# Mutating a minibinder against a Roseobacteraceae BRCT domain-containing protein

The target is a BRCT domain-containing protein from Roseobacteraceae, possibly just one domain of it: MANFEVGGAALGRVHRKANDKKFFCYFTGFIQGIVASGGIEPEEVKPLLDQCFEFARNVGDEDAFEIIEDFNAELLEADSLFDAAEYRMRDIDPDCERSALNRFLGFCAGIACDDRITLAETEKVIAFAQEQPSVLEDVGARAVISCCVDAVEDGEISSEESTEICYSISRIVGDCYADTGMSALGSVPVFEEAKIDEILEGTSFVLTGAFTVSPRRILEDAILERGGLVAKSPSGKTDYLVVASEASRDWVQTHKGTKIIKAIQLREKSGQPHFLSEMRLLKILDL

The starting design is a helical minibinder of 63 residues: MSRKERLARQFIFYFAFNNGLTREEQDKMMKIVLDGEDVEVSPELSPKVEEAKKELEELLEEQ

Predicted structure:
């Protein structure tokens, strides 16, 4: 018996909850993007209100309603947005890759909403992908991150680089609410995580960043004990790039192409490596 | 307050913001459009009040 037809209201609630979760993550990311500079810039006010009104009318998001009301009452402060985002993060599963991607899309939209991105904001986009490397499974997110990494290479963001990054973002966040509430690339396929714990024999890993498990040799030895391989740099033979949960900003800021960039380039050519977080690897290794 | 009533109030603020209305003009628009009051408005505000009524009607039909 297909539960799809039993009690149409119950199926409607399940479908509505899935849509609500997607929009919940996106709007959370958007708020975080708006305040990524530490405050609400004047040029961000109209885009913020535009987005809030769309979420209020089309999604019924309570925080969107409250933000508009606080603006109208002349009571809205950046701390209110910080607090709303922090509270909302309690309801986001940090291991859900689709939630991470939807929040990333919103974050980019918030940062780029005034068609300008600073060096500091660009670095925060990169840091997001370091904290949530699963977003790099998406082709659009890889394009944005590549653009950001190239732009920060010399420690400055030119006017042309700012425009290029914002354009790259616009291509993946588009007109989310005119059609489906998603960008042209926002129809993200459901990614199933690879079942790595069952098949490590001959599987090649590259580790990057400063892992919380220290020394790093602990992780490497655990991989080797399960028949896996550890390489120092991504290659066409690399199956997974593992990103440390709190990868150093210095790691991202090195003047050579990051391992992430190399992995992105390889992924575009050959479909691998796949990206794993430190936390996902620890689960797989039973550590 | 119902979700529709709350949304209608927010629409008036949002409309006023996008049209550069003063706080006084926003308050008048709220009274006319939502409360049905007979409030005197300037010739410049009058067409915006009619525009807001039409847009609000369309918005609420979509709900």
């Amino acid at each position: 018996m297909a539960n799809f037809e039993v009690g149409g209201a119950a199926l409607g609630r399940v479908h509505r909850k899935a849509n609500d979760k997607k929009f919940f993550c996106y709007f959370t990311g958007f708020i975080q993007g708006i305040v990524a500079s530490g405050g609400i810039e004047p040029e961000e006010v109209k885009p913020l209100l535009d987005q809030c009104f769309e979420f209020a009318r089309n999604v019924g998001d309570e925080d969107a309603f409250e933000i508009i009301e606080d603006f109208n009452a002349e009571l809205l402060e950046a701390d209110s947005l910080f607090d709303a985002a922090e509270y909302r993060m309690r309801d986001i599963d940090p291991d859900c890759e689709r939630s991470a991607l939807n929040r990333f899309l919103g974050f980019c939209a918030g940062i780029a909403c005034d068609d300008r991105i600073t060096l500091a904001e660009t670095e925060k986009v990169i840091a997001f992908a370091q904290e949530q490397p699963s977003v790099l499974e998406d082709v659009g997110a890889r394009a944005v991150i590549s653009c950001c990494v190239d732009a920060v290479e010399d420690g400055e963001i030119s006017s042309e680089e700012s425009t290029e990054i914002c354009y790259s973002i616009s291509r993946i966040v588009g007109d989310c609410y005119a059609d489906t509430g998603m960008s042209a690339l926002g129809s993200v396929p459901v990614f199933e995580e690879a079942k790595i714990d069952e098949i490590l024999e001959g599987t090649s890993f590259v580790l990057t960043g400063a892992f919380t498990v220290s020394p790093r040799r602990i992780l490497e030895d655990a991989i080797l004990e399960r028949g896996g391989l550890v390489a120092k740099s991504p290659s066409g033979k690399t199956d997974y790039l593992v990103v440390a949960s709190e990868a150093s900003r210095d790691w991202v800021q090195t003047h050579k192409g990051t391992k992430i960039i190399k992995a992105i380039q390889l992924r575009e050519k050959s479909g691998q490596p796949h990206f794993l977080s430190e936390m996902r690897l620890l689960k797989i290794l039973d550590l | 307050m119902s979700r529709k009533e709350r949304l209608a109030r927010q629409f008036i603020f949002y409309f006023a913001f996008n049209n550069g209305l003063t706080r006084e003009e926003q308050d008048k628009m709220m009274k006319i459009v939502l409360d049905g009051e007979d409030v005197e408005v300037s010739p410049e505000l009058s067409p915006k009040v009619e525009e807001a009524k039409k847009e609000l009607e369309e918005l609420l039909e979509e709900q």

The site on the target is mostly helical. Val45, Leu49, Phe53, Phe65, Ile68 and Phe71 form a hydrophobic surface, bordered by polar residues that include Lys46, Asp50, Arg57, Glu62, Glu69, Asn72 and Glu74. The binder lays helix 1 along this surface, while helix 2 reaches target Asn72 and Glu74, and helix 3 reaches target Phe53 and Arg57.

All structures and rankings here come from computation, and none reflects a measured affinity. Each mutant is built on, and compared with, the parent sequence, meaning the best design so far. Mutations always refer to the binder.

## Around target Phe53 and Leu49

The first mutant, p.Leu59Val in helix 3, ranks lower than the parent sequence. Binder Leu59 rests against target Phe53 and Arg57, and valine touches the same residues, so the contacts alone do not explain the drop. Valine is shorter and branches at the beta carbon, next to the backbone, which may give a looser fit and a less stable helix.

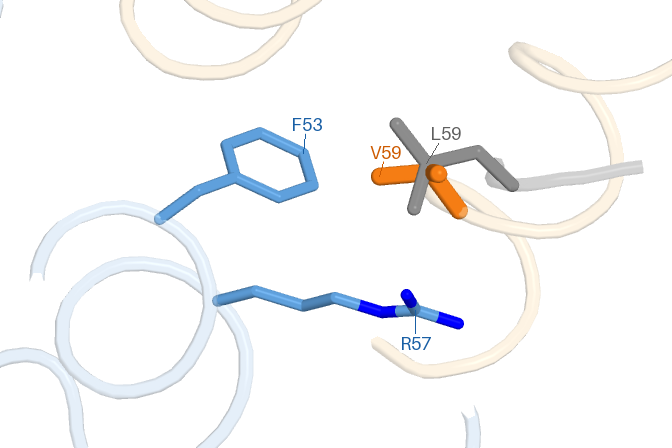
The p.Leu59Val mutation beside target Phe53 and Arg57, with the old side chain in gray, the new one in orange and target residues in blue. Each close-up shows one of several predicted models, with close polar atoms joined by dashes; the description keeps to bonds found in a majority of the models.

Combining p.Phe17Tyr in helix 1 with p.Arg23Lys in helix 2 leaves the ranking about level, and the parent sequence stays. Binder Phe17 lies against target Val45, Lys46 and Leu49; tyrosine keeps these neighbors and also reaches Phe71. Lysine preserves the hydrogen bonds that binder Arg23 makes to the side chain and backbone of target Asn72, but gives up the salt bridge to Glu74. Both mutations may be harmless, or their effects may cancel.

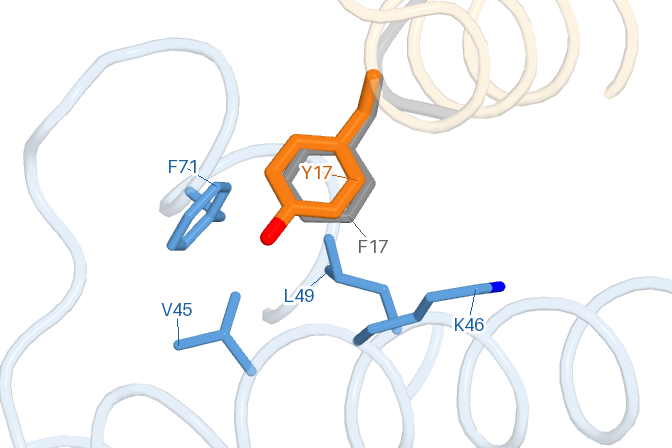
The p.Phe17Tyr mutation with target Val45, Lys46, Leu49 and Phe71.

The pair p.Phe11Ile and p.Phe17Tyr, both in helix 1, is strongly disfavored by the calculation. Isoleucine still meets target Phe53, as binder Phe11 does, while the tyrosine gains target Phe71 and loses Val45. Nearby, binder Gln10 loses its hydrogen bond and packing with target Glu69, and binder Phe13 loses touch with target Leu49. This mutant alone cannot show which mutation is responsible.

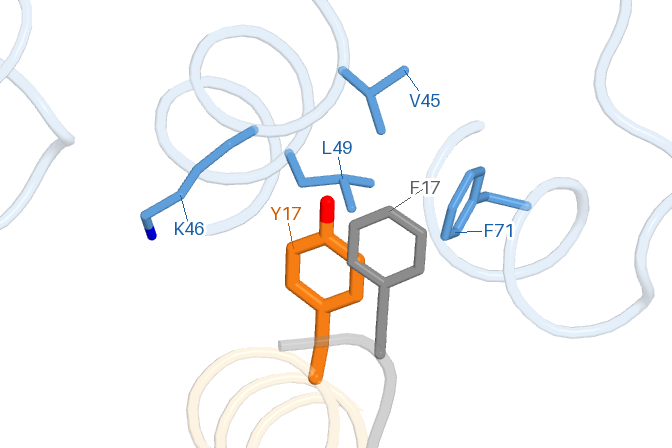
The p.Phe17Tyr mutation of this pair, shown with target Val45, Lys46, Leu49 and Phe71.

On its own, p.Phe11Ile also ranks far lower, so it is enough to account for the previous drop. The contact with target Phe53 persists, and binder Gln10 again parts from target Glu69. One inference is that beta-branched isoleucine sits awkwardly here and shifts the way helix 1 meets the target. Touching the same residue does not guarantee an equally good fit.

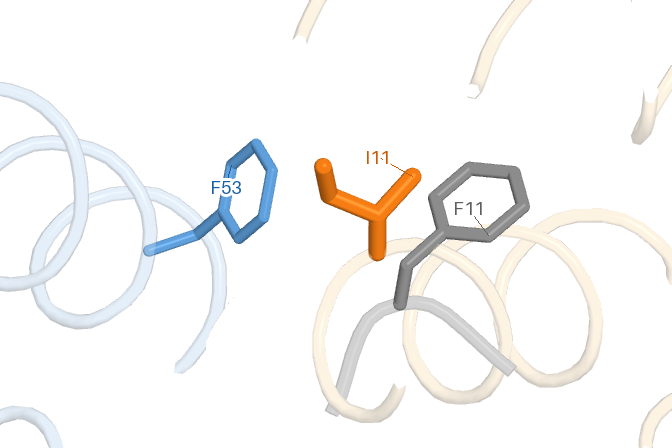
The p.Phe11Ile mutation next to target Phe53.

## Helix 1 along target Phe65 and Ile68

A mutant carrying p.Arg6Glu and p.Leu7Tyr ranks far below the parent sequence. In the parent, binder Arg6 forms salt bridges with target Glu62 and Glu69 and leans on Phe65, while binder Leu7 nestles among target Phe53, Arg57 and Phe65. The mutant cannot be placed reliably on the target, so its contacts are unknown. Glutamate could be repelled by the acidic edge of the site, and tyrosine could be too bulky for the space leucine fills, but the two effects are not separated.

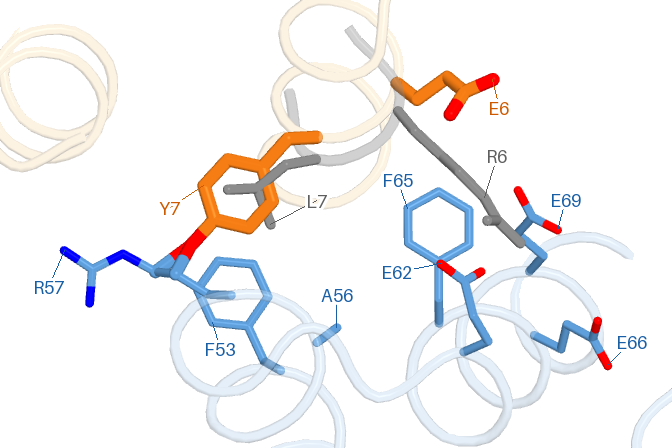
The p.Arg6Glu and p.Leu7Tyr mutations with target Phe53, Ala56, Arg57, Glu62, Phe65, Glu66 and Glu69.

Together, p.Phe13Val in helix 1 and p.Glu62Gln in helix 3 rank higher, and this mutant becomes the parent sequence. Binder Phe13 touches target Leu49, Ile68, Phe71 and Asn72; valine keeps all but Leu49. Binder Glu62 forms a salt bridge with target Arg57, whereas glutamine finds no lasting partner. Binder Gln10 also stops packing against target Glu69.

Since contacts are only lost, they do not explain the gain. A smaller side chain at position 13 might let the helix settle more comfortably, and removing a negative charge might suit a target rich in acidic residues. Neither mutation can be credited alone.

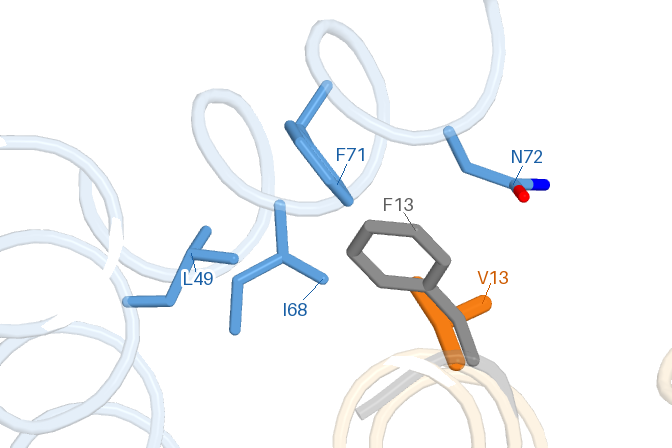
The p.Phe13Val mutation with target Leu49, Ile68, Phe71 and Asn72.

In the new parent sequence, p.Phe11Ile again ranks far lower. Isoleucine remains against target Phe53, but binder Leu59 loses its contact with that ring, and binder Gln10 loses its hydrogen bond to target Glu69. Binder positions 11 and 59 share target Phe53, so a poor fit at one may unsettle the other.

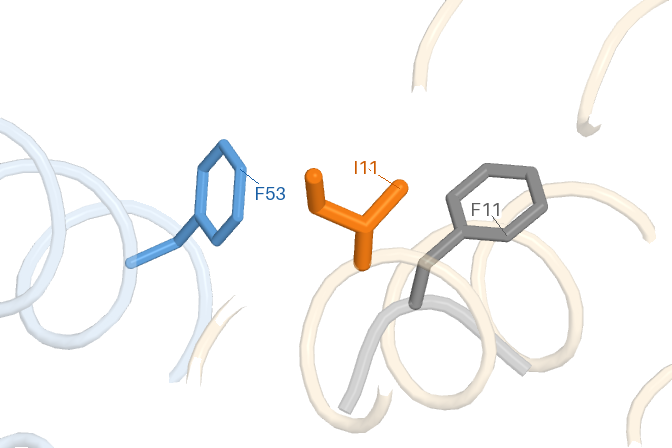
The p.Phe11Ile mutation beside target Phe53, in the Val13 and Gln62 background.

The calculation favors p.Gln10Ala, which is carried forward in the parent sequence. Binder Gln10 hydrogen-bonds to target Glu69 and the backbone of Phe65, and lies against Phe65 and Ile68. Alanine keeps only the nonpolar contacts. Hydrogen bonds at an interface must repay the cost of shedding water and fixing a flexible side chain, and these may not. Alanine also stabilizes helices and may allow a closer approach. The result suggests that the lost bond to target Glu69 is not what handicaps the Ile11 mutants.

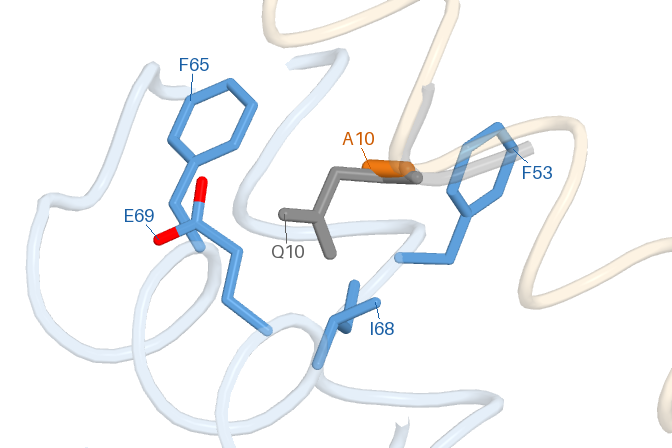
The p.Gln10Ala mutation with target Phe53, Phe65, Ile68 and Glu69.

## The Phe71 and Asn72 end of the site

With Ala10 in place, the combination of p.Phe11Ile and p.Phe17Tyr ranks lower. Isoleucine keeps target Phe53, and tyrosine keeps target Val45, Lys46, Leu49 and Phe71, all of which binder Phe17 now touches in the parent. The differences lie elsewhere: binder Val13 loses target Phe71, binder Arg23 no longer rests against target Asn72, and binder Arg6 gains packing with target Glu69. Given its earlier results, isoleucine is the likelier cause.

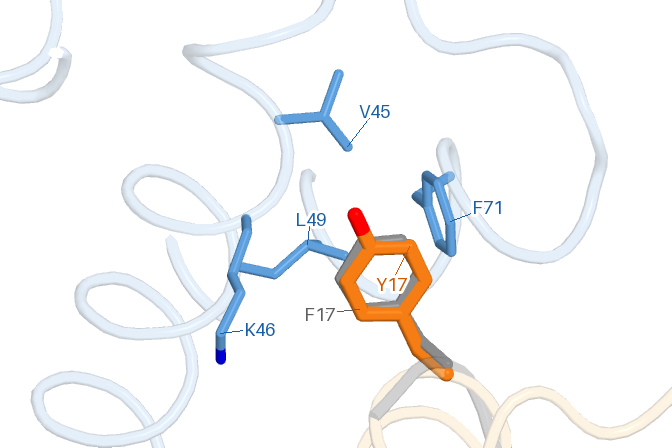
The p.Phe17Tyr mutation in the Ala10 background, with target Val45, Lys46, Leu49 and Phe71.

The mutation p.Arg23Thr makes little difference to the ranking and is not kept. Binder Arg23 hydrogen-bonds to target Asn72, lies against it and forms a salt bridge with Glu74, while the short threonine holds no persistent contact with the target. Such polar links at the rim probably add little, because water can satisfy the same groups.

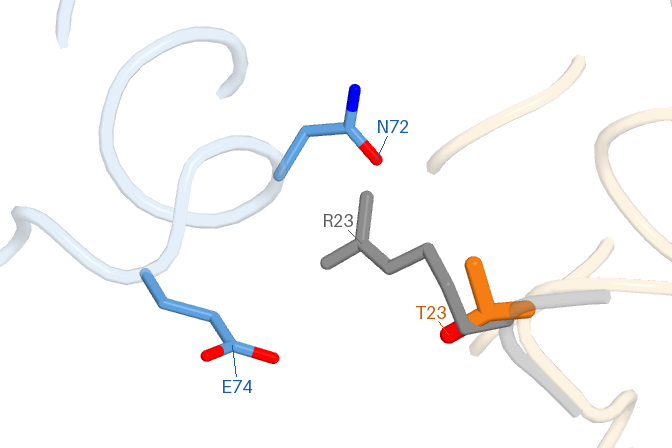
The p.Arg23Thr mutation near target Asn72 and Glu74.

Tested alone, p.Phe17Tyr ranks about the same as the parent sequence, which is retained. Either ring contacts target Val45, Lys46, Leu49 and Phe71, and the added hydroxyl finds no hydrogen-bond partner on the target. Farther away, binder Arg3 gains a hydrogen bond to the backbone of target Arg57, with no evident benefit. This supports isoleucine as the liability in the mutants that pair Ile11 with Tyr17.

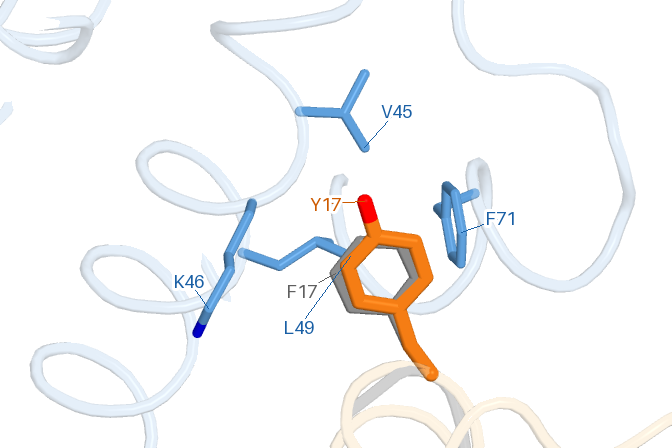
The single p.Phe17Tyr mutation with target Val45, Lys46, Leu49 and Phe71.

The calculation is indifferent to p.Arg23His, so arginine stays. Histidine gives up the contacts with target Asn72 and makes a hydrogen bond to Glu74 in place of the salt bridge. As with threonine and lysine, the polar pattern changes while the ranking holds, which points to a permissive position.

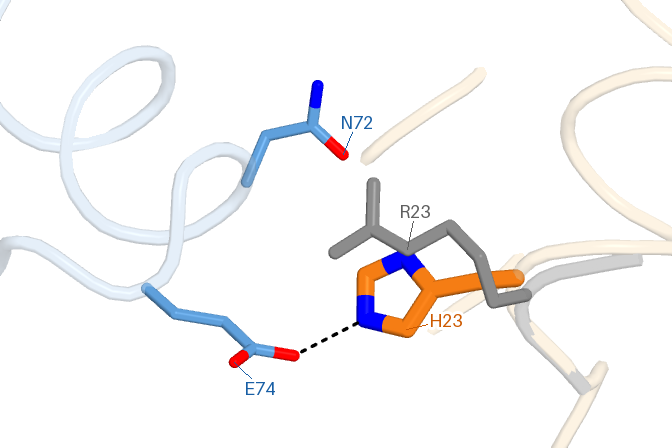
The p.Arg23His mutation near target Asn72 and Glu74.

## Helix 1 between target Asp50 and Glu69

The double mutant with p.Arg6Ala and p.Tyr14Phe is disfavored. Alanine still touches target Phe65 but cannot form the salt bridges of binder Arg6 with target Glu62 and Glu69. Phenylalanine keeps the packing of binder Tyr14 against target Leu49, Asp50 and Phe53, but lacks the hydroxyl that bonds to Asp50. Binder Arg9 steps in to pack and form a salt bridge with target Glu69, apparently without making up the difference. Either loss, or both, could lie behind the drop.

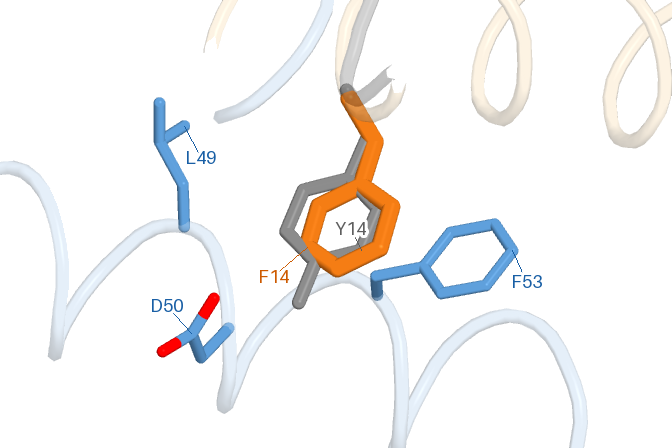
The p.Tyr14Phe mutation with target Leu49, Asp50 and Phe53.

For p.Phe11Leu the ranking is essentially unchanged, and the parent sequence stands. Leucine takes over the contact with target Phe53, while binder Leu7 gains target Ala56 and binder Arg6 gains packing with target Glu69. Position 11 therefore does not seem to require an aromatic ring. Leucine and isoleucine are isomers, so their different outcomes suggest that shape matters here, in particular whether the side chain branches next to the backbone.

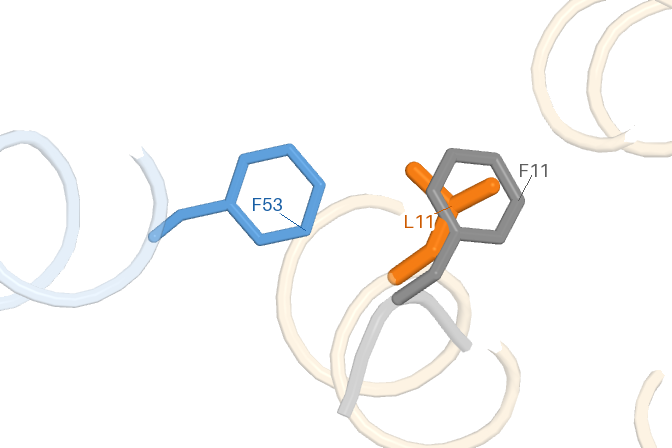
The p.Phe11Leu mutation next to target Phe53.

## The interface as a whole

The best design carries p.Gln10Ala, p.Phe13Val and p.Glu62Gln. It ranks far higher than the starting design, and its interface is predicted with confidence.

Its sequence is: MSRKERLARAFIVYFAFNNGLTREEQDKMMKIVLDGEDVEVSPELSPKVEEAKKELEELLEQQ

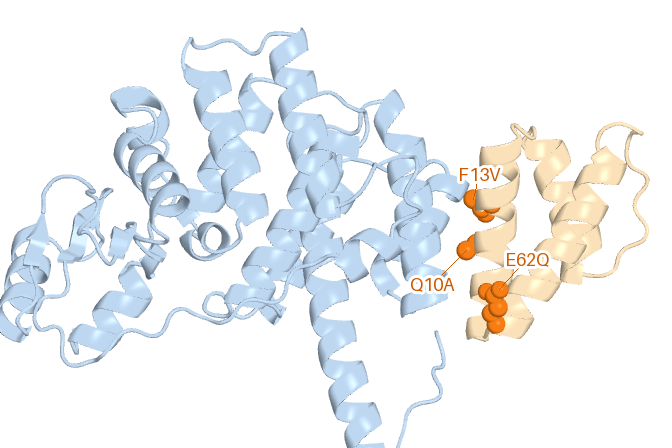
The whole final complex, with the target in pale blue, the binder in pale orange and the side chains that differ from the start as orange spheres.

The predictions favor a binder whose first helix covers the target's hydrophobic surface with side chains of well-matched size. Against target Phe53, they favor phenylalanine or leucine at binder position 11, and leucine over valine at position 59. Against target Phe65 and Ile68, alanine is preferred to glutamine at position 10, with binder Leu7 close by on Phe65. Binder position 17 takes either phenylalanine or tyrosine over target Val45, Lys46, Leu49 and Phe71. Valine at position 13 and glutamine at binder position 62 are favored as a pair.

At the polar border, the calculations support keeping binder Arg6 facing target Glu62 and Glu69, and binder Tyr14 bonded to target Asp50, although neither is tested alone. In the final model, binder Arg3, Asn18 and Gln26 also reach target Glu62, Lys46 and Asn72, respectively, but their worth is untested. Binder position 23 appears flexible in its requirements despite its many contacts.

The predictions argue against beta-branched replacements beside target Phe53, above all isoleucine at position 11. They also disfavor combining glutamate at position 6 with tyrosine at position 7, and removing the Arg6 charge together with the Tyr14 hydroxyl.